# Editing a minibinder against an acyl-CoA dehydrogenase/oxidase domain

The target is an acyl-CoA dehydrogenase/oxidase C-terminal domain-containing protein from Alphaproteobacteria.

Target sequence: MDRTRPVTDISFDNVPAQRLDAANQPLAAARRVLDAGRVLLAADTLGAAQRMLDRAVAFAKERVQFGRVIGSFQGVKYMLADCVTMLDPCRALVWYAAYAQDALPEEARLTACHAKAHLGDVGREVARITTEVHGGMGFTDLLGLHYWFKRISFNRQILGGPERCREEAAELQGWLAGA

Starting binder: GEDDFEEFSKLMREVLRLAYEILRNKKDSEKKIEKMKKILKKAVKYNIENYDYDEEIKKIKEFLLN

This is the structural model for those sequences.
Amino acid sequence: MDRTRPVTDISFDNVPAQRLDAANQPLAAARRVLDAGRVLLAADTLGAAQRMLDRAVAFAKERVQFGRVIGSFQGVKYMLADCVTMLDPCRALVWYAAYAQDALPEEARLTACHAKAHLGDVGREVARITTEVHGGMGFTDLLGLHYWFKRISFNRQILGGPERCREEAAELQGWLAGA
Amino acid sequence: GEDDFEEFSKLMREVLRLAYEILRNKKDSEKKIEKMKKILKKAVKYNIENYDYDEEIKKIKEFLLN
Repeated sequence: MDRTRPVTDISFDNVPAQRLDAANQPLAAARRVLDAGRVLLAADTLGAAQRMLDRAVAFAKERVQFGRVIGSFQGVKYMLADCVTMLDPCRALVWYAAYAQDALPEEARLTACHAKAHLGDVGREVARITTEVHGGMGFTDLLGLHYWFKRISFNRQILGGPERCREEAAELQGWLAGA
Repeated sequence: GEDDFEEFSKLMREVLRLAYEILRNKKDSEKKIEKMKKILKKAVKYNIENYDYDEEIKKIKEFLLN
């Protein structure tokens, strides 16, 4: 499995958009495009969260407080380690969801829901922690950190947030079926 | 930069708008679906990435262990 493949290689060619033979076919085709959109938003959130982590690590290596760089304090190391732990599995999750859009149509919606929901949660938490590592400076436009925070927030809101995506996933798996 | 986010968000909002139009009126949806696909393909280039996340995470892990 090639885990270094850019997530921006998501193909949209397998989305069924040309079936108009039943009343619900346009909705199904539109749904497939939205599923791919959810994966793209999850991938964008992964990128933004990684950028914020990179900035927080660079800041921790350079900022001196109490006579030494702040990255030498265990509290800061734990905060950054938590971000690494949360982000580490996200790459495979997004990669698989992107692959499913093209190759596994029966899994496309479920994997898009999972990726969108999980990246929405992880992205928000990484953004919070990395901002906290910067302290008060993390909220200023001068640092540019707010740009990544805005992207994560936008991606979380559009096409359904984590709660809605998890609800859809449960319905697809039959966990909420009334029958 | 920030211009990339503005374009990305604009494209993603247009995808949502087209999907809403299909929900309201299912007639003649084929053109709207094709437009949604084209917009998503454009949005890919404003997506954050061609980044080797695994290598960058490895570097961060090495820093945290020291």

All structures and binding effects described here are computational predictions, with no experimental measurements behind them.

## Round 1

The binder's first helix receives two edits: phenylalanine 5 to tryptophan and methionine 12 to leucine. Phe5 rests against target Tyr147, Lys150, Arg151 and Phe154, and Met12 against target Gly37, Leu41 and Phe154.

The pair is predicted to hurt binding greatly. The binder shifts, Trp5 loses both aromatic partners, and Leu12 no longer reaches target Gly37, perhaps because a branched chain fits less easily than flexible methionine.

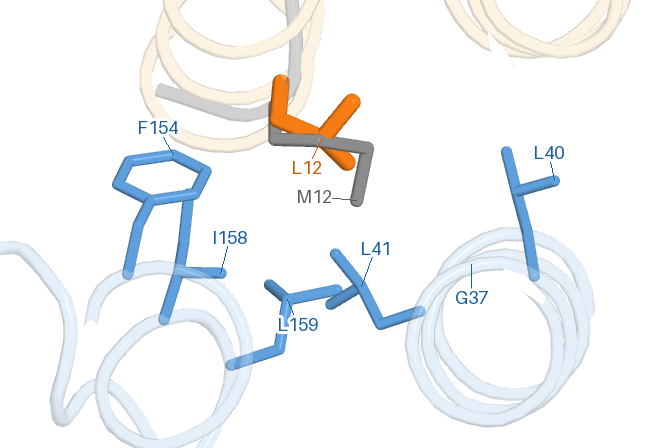
Methionine 12 to leucine near target Gly37, Leu41 and Phe154, with the old side chain gray, the new one orange and target residues blue. In every panel, a dashed line is a polar contact in that particular model; the text goes by what most predictions agree on, which may be fewer bonds.

## Round 2

Phenylalanine 5 to tryptophan is now paired with isoleucine 33 to valine, where the second helix meets target Pro26, Ala29 and Ala30.

This binder is predicted to underperform the baseline, still the starting design. Trp5 keeps its predecessor's partners, but Val33 loses target Pro26. A salt bridge to target Lys150 and a hydrogen bond to target Lys77 also disappear, possibly explaining the decline.

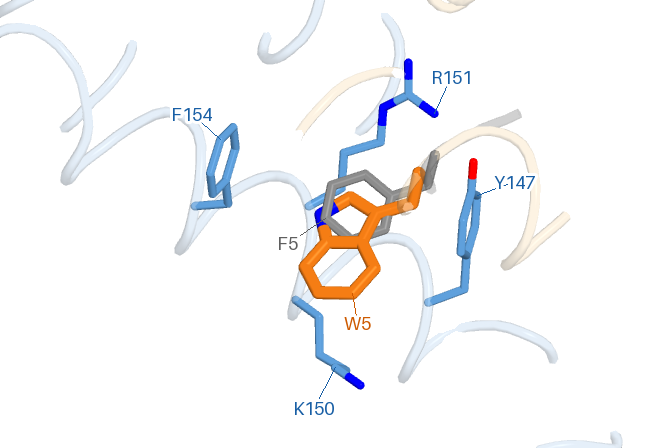
Phenylalanine 5 to tryptophan among target Tyr147, Lys150, Arg151 and Phe154.

## Round 3

Consider leucine 16 to isoleucine, valine 44 to leucine and phenylalanine 63 to tyrosine, one in each helix. The original residues touch, respectively, target Leu159; Thr8, Phe12 and Leu40; and Val57, Lys61 and Gly71.

Relative to the baseline, predicted affinity is lowered. The binder repositions, and Tyr63 hydrogen-bonds to target Arg32. Ile16 adds target Ile158, but Leu44 retains only target Leu40, so lost packing may outweigh the gains.

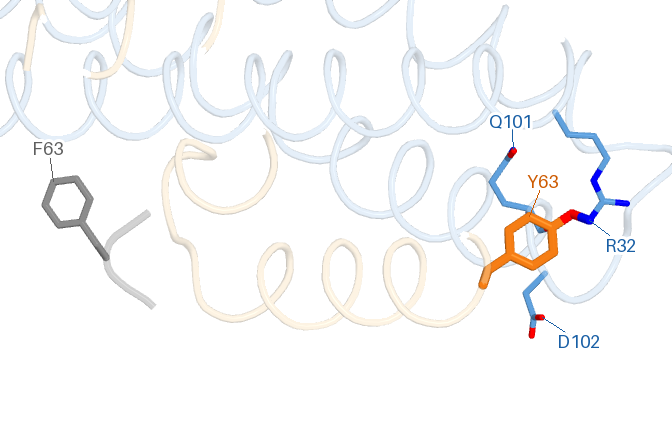
Phenylalanine 63 to tyrosine near target Arg32, Gln101 and Asp102, with the old binder laid onto the new pose.

## Round 4

In the second helix, isoleucine 33 to valine accompanies asparagine 47 to leucine. Ile33 touches target Pro26, Ala29 and Ala30, while Asn47 hydrogen-bonds to target Asp44 and the backbone of target Leu40.

These edits are predicted to help binding and enter the baseline. Leu47 lies against target Asp44 without those hydrogen bonds, and Val33 again loses target Pro26. The binder shifts, gaining contacts with target Ala30, Leu40 and Arg51, so the benefit may come from reseating the helix.

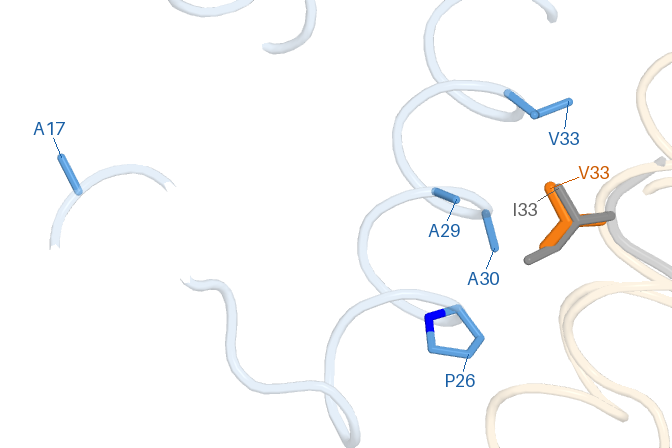
Isoleucine 33 to valine beside target Pro26, Ala29 and Ala30.

## Round 5

The edits are aspartate 4 to asparagine, leucine 23 to methionine and lysine 37 to phenylalanine. Binder Asp4 grazes target Tyr147 and Arg151, Leu23 meets target Leu27, and Lys37 meets target Val33.

The resulting binder is predicted to fall far below the baseline. Asn4 has no stable partner, and Met23 and Phe37 only brush theirs. The binder moves and loses contacts with target Ala43, Arg91 and Trp95, suggesting that the disturbance spreads.

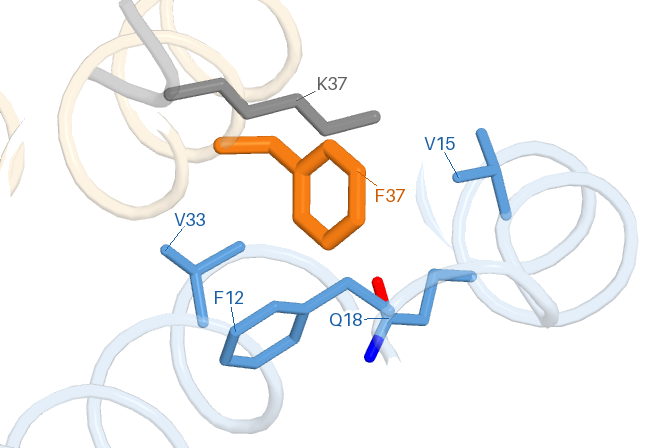
Lysine 37 to phenylalanine near target Phe12, Val15 and Val33.

## Round 6

Consider phenylalanine 5 to tryptophan, leucine 40 to phenylalanine and phenylalanine 63 to isoleucine. Phe5 has its original partners, binder Leu40 covers target Val33, Ala36, Gly37 and Leu40, and Phe63 now touches target Arg32, Ala36, Gln101 and Asp102.

Predicted affinity is raised, and all three edits are retained. In a shifted pose, Trp5 touches target Arg151 and Phe154, Phe40 covers the same patch as before, and Ile63 finds target Trp95 and Ala98. The small target alanine and glycine plausibly leave room for a ring, and Ile63 has greasier surroundings, but no edit can be credited alone.

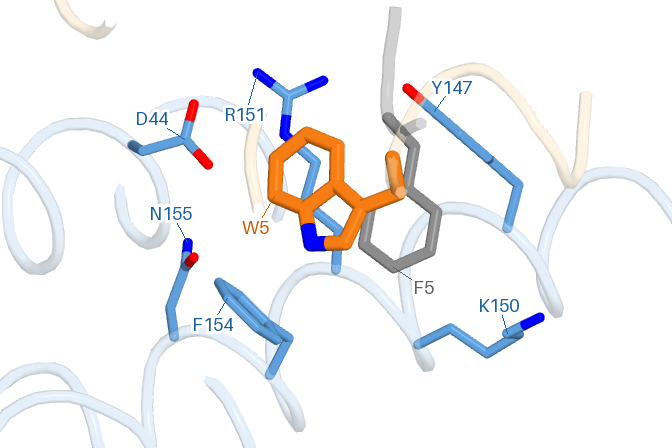
Phenylalanine 5 to tryptophan near target Tyr147, Arg151 and Phe154.

## Round 7

This round combines methionine 12 to isoleucine, asparagine 50 to glutamate and glutamate 56 to phenylalanine. Binder Met12 only skims the target, Asn50 has no lasting contact, and Glu56, in the third helix, salt-bridges to target Arg91 and hydrogen-bonds to target Trp95.

The combination is predicted to weaken binding sharply. Ile12 remains loose, Glu50 pairs with target Arg151, and Phe56 lies against target Leu46, Arg91, Val94 and Trp95. These additions apparently fail to offset the lost bonds and binder Phe8's separation from target Phe154.

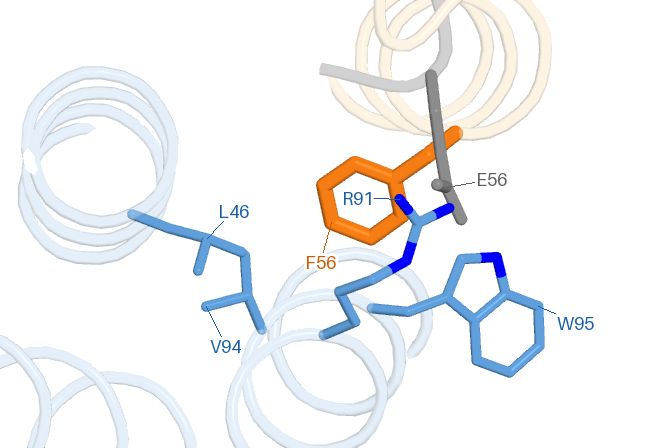
Glutamate 56 to phenylalanine among target Leu46, Arg91, Val94 and Trp95.

## Round 8

Glutamate 56 to phenylalanine, at target Arg91 and Trp95, is now paired with leucine 23 to glutamate, which alters a light contact with target Leu27.

The binder bearing both is predicted to trail the baseline. Glu23 remains marginal, and Phe56 keeps both neighbours without bonding to them. Losing the salt bridge, or placing charge beside a leucine, could be responsible.

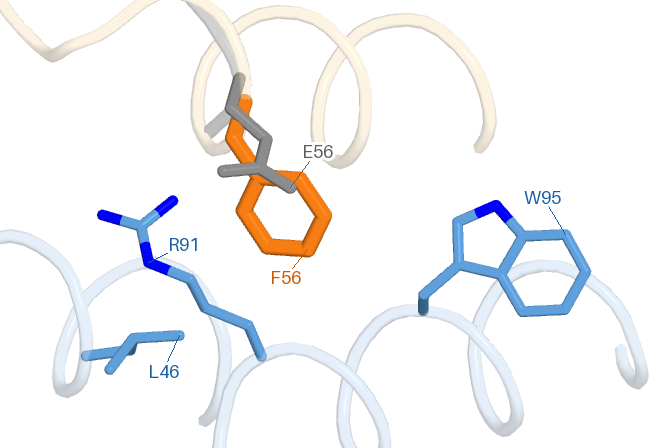
Glutamate 56 to phenylalanine beside target Arg91 and Trp95.

## Round 9

Consider tyrosine 51 to leucine, tyrosine 53 to phenylalanine and lysine 61 to glutamine. Binder Tyr51 touches target Arg151, and the loop residue Tyr53 touches target Arg51. Binder Lys61 lies along target Leu40 and Ala43 and pairs with target Asp44, close to the like-charged Arg151.

Modelled affinity is greatly lowered. The binder shifts, Phe53 moves to target Leu46, and neither Leu51 nor Gln61 holds a contact. Releasing both arginines probably loosens this region.

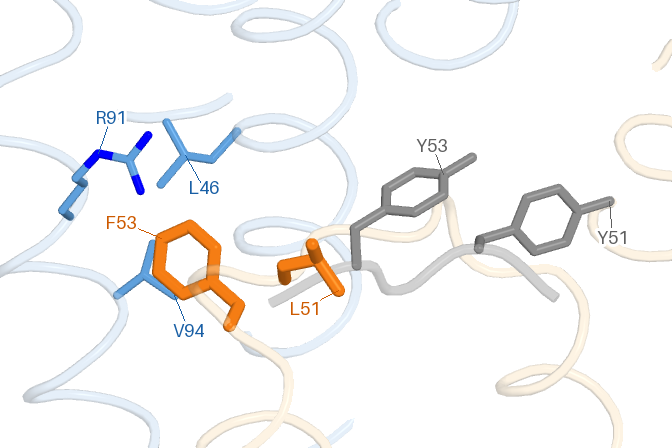
Tyrosine 53 to phenylalanine and tyrosine 51 to leucine near target Leu46, Arg91 and Val94, with the old binder laid onto the new pose.

## Round 10

The edits are tyrosine 53 to aspartate, at target Arg51, and lysine 61 to leucine, at target Leu40, Ala43 and Asp44.

They are predicted to improve binding, and both join the baseline. Asp53 forms a salt bridge with target Arg51, Leu61 lightly touches target Leu40 and Ala43, and binder Tyr51 hydrogen-bonds to the backbone of target Asp44. Better charge matching is a plausible cause, although removing the lysine's repulsion from target Arg151 did not suffice in round 9.

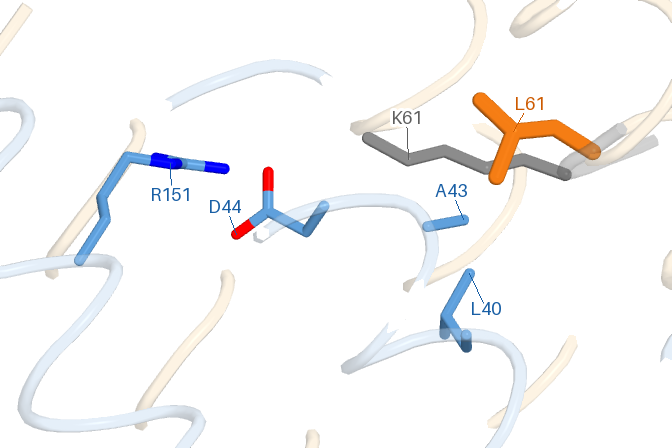
Lysine 61 to leucine near target Leu40, Ala43, Asp44 and Arg151.

## Round 11

The first helix receives arginine 13 to glutamine, against target Phe154, and leucine 16 to lysine, against target Pro6 and Ile158.

This binder is predicted to perform like the baseline, which stands. Gln13 keeps its partner and Lys16 moves to target Leu159, suggesting that both positions tolerate polar chains.

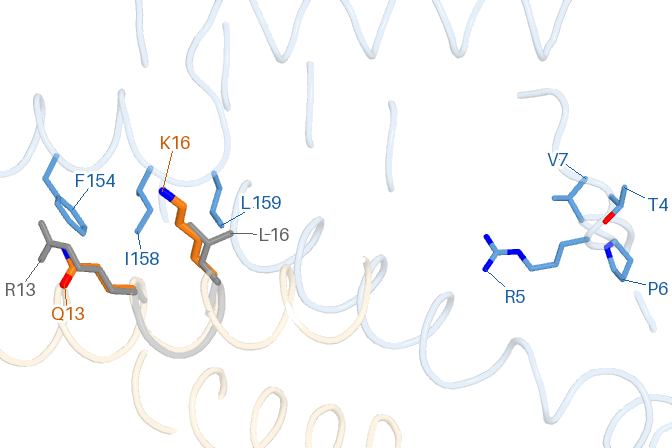
Leucine 16 to lysine and arginine 13 to glutamine near target Pro6, Phe154, Ile158 and Leu159.

## Round 12

Consider arginine 13 to glycine, removing a side chain from target Phe154, and methionine 36 to glutamine, against target Ala30, Val33 and Leu34.

Predicted affinity is neither raised nor lowered appreciably, so neither edit is kept. Gly13 only grazes target Ile158 and Gln36 loses target Leu34, implying that the forfeited contacts contribute little.

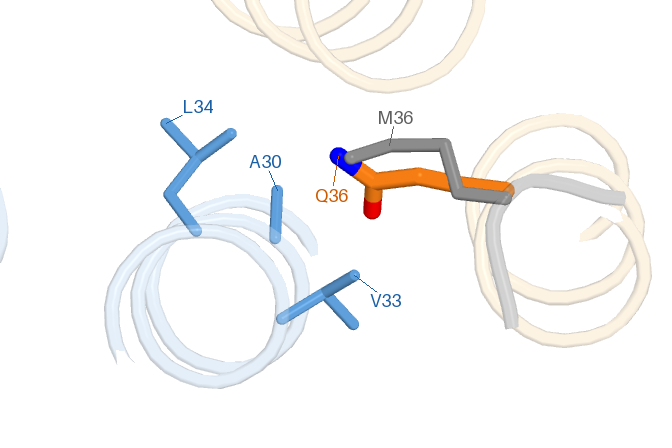
Methionine 36 to glutamine beside target Ala30, Val33 and Leu34.

## Round 13

Glutamate 2 to tryptophan alters a faint contact with target Tyr147, while leucine 16 to glutamate alters packing with target Pro6 and Ile158.

The edits make little difference to predicted binding and are dropped. Trp2 lies against target Tyr147 and Lys150, and Glu16 hydrogen-bonds to the backbone of target Leu159. Losses at target Gly37, Leu34 and Trp95 may cancel these gains.

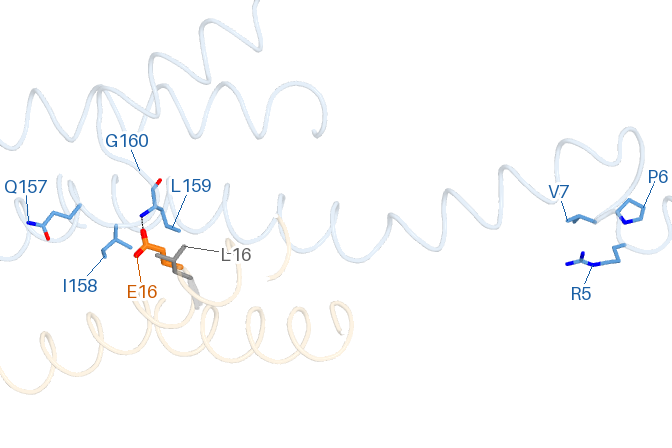
Leucine 16 to glutamate near target Pro6, Ile158 and Leu159.

## Round 14

This round joins leucine 16 to valine, isoleucine 22 to valine and glutamate 56 to phenylalanine. The old residues meet, respectively, target Pro6 and Ile158; Pro26 and Leu27; and Arg91.

The binder bearing them is predicted to match the baseline without replacing it. Val16 touches target Ile158 and Leu159, Val22 target Leu27 and Ala30, and Phe56 target Arg91. Both salt bridges to that arginine vanish, so they appear dispensable here.

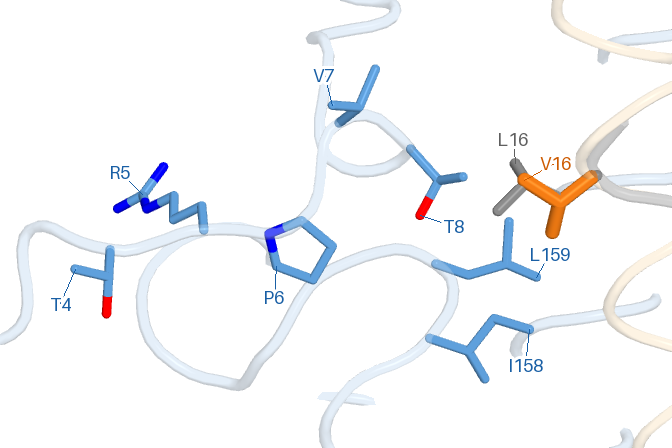
Leucine 16 to valine near target Pro6, Ile158 and Leu159.

## Round 15

Consider glutamate 30 to methionine, tyrosine 51 to methionine and aspartate 53 to tyrosine. Binder Glu30 skims target Ala22, Ala23 and Pro26, and Asp53 pairs with target Arg51. Tyr51 hydrogen-bonds to target Asp44 and Ala48 and lies against target Gly47, Arg51 and Trp148.

Predicted affinity is essentially unchanged, and the baseline stays. Met30 meets target Pro26, and Met51 target Trp148 and Arg151. Tyr53 assumes most of Tyr51's former contacts, probably compensating for its removal.

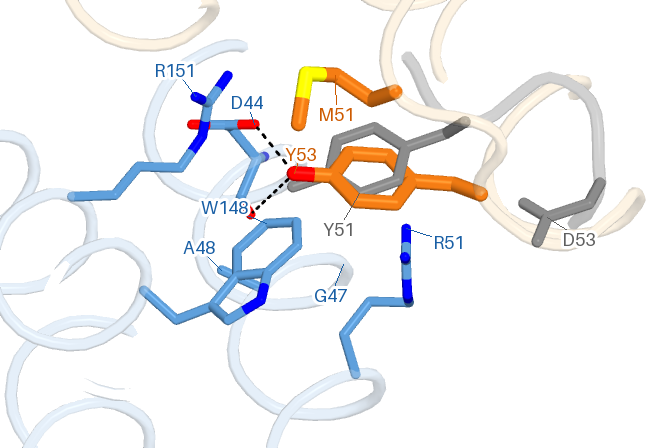
Tyrosine 51 to methionine and aspartate 53 to tyrosine near target Asp44, Arg51 and Trp148.

## Round 16

The first helix receives serine 9 to isoleucine, at target Phe154, and alanine 19 to leucine, at target Leu34.

The pair is predicted to leave binding much as it was and is not adopted. Ile9 keeps its partner, while Leu19 only brushes target Ala30 and Leu34. Binder Met12 and Arg13 lose target Phe154, so the added bulk seems to displace existing packing.

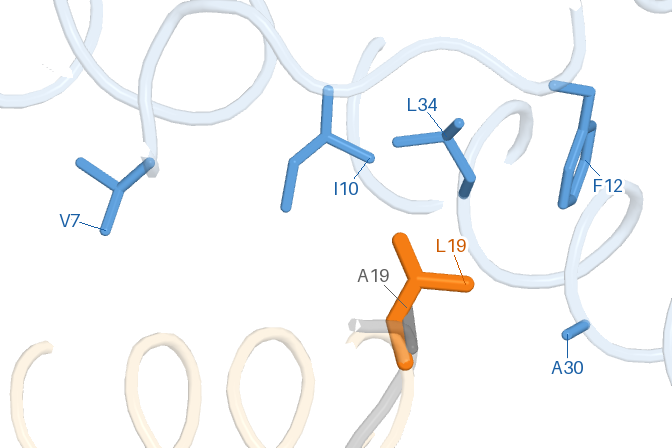
Alanine 19 to leucine near target Ala30 and Leu34.

## What the predictions favor

The best design is the round 10 binder, carrying Trp5, Val33, Phe40, Leu47, Asp53, Leu61 and Ile63. It has a confidently modelled interface and is predicted to bind far better than the starting design.

Final binder: GEDDWEEFSKLMREVLRLAYEILRNKKDSEKKVEKMKKIFKKAVKYLIENYDDDEEIKKILEILLN

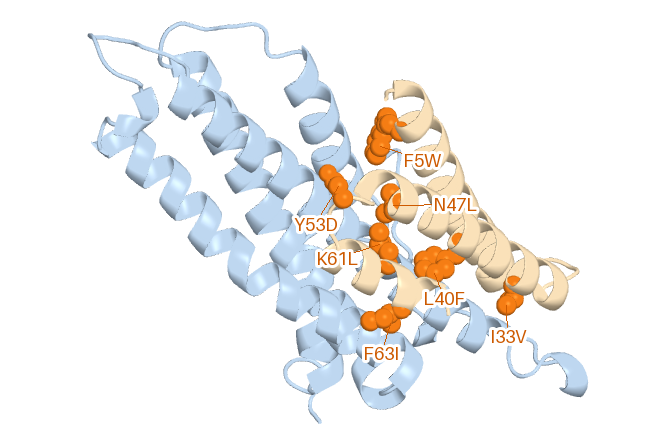
The final complex, with the target pale blue, the binder pale orange and side chains that differ from the start as orange spheres.

The predictions favor a largely hydrophobic face. Binder Trp5, Phe8 and Met12 cover the target surface around Leu41 and Phe154, Phe40 spans target Ala36 and Gly37, and Leu47 meets target Leu40. Aliphatic chains at binder positions 60, 63 and 64 suit the region around target Trp95 and Ala98.

The polar patch favors a tyrosine, from binder position 51 or 53, bonded to target Asp44, and accommodates acidic residues facing target Arg51 and Arg91. Binder positions 13 and 16 tolerate varied chemistry, while extra bulk at 2, 9 and 19 brings no predicted gain.

The modelled losses caution against branched replacements for binder Met12, a ring at position 37, and removing both tyrosines at 51 and 53 together. Because edits were always combined, these preferences depend on context, as Trp5 and Val33 show by appearing in both weaker and stronger predicted binders.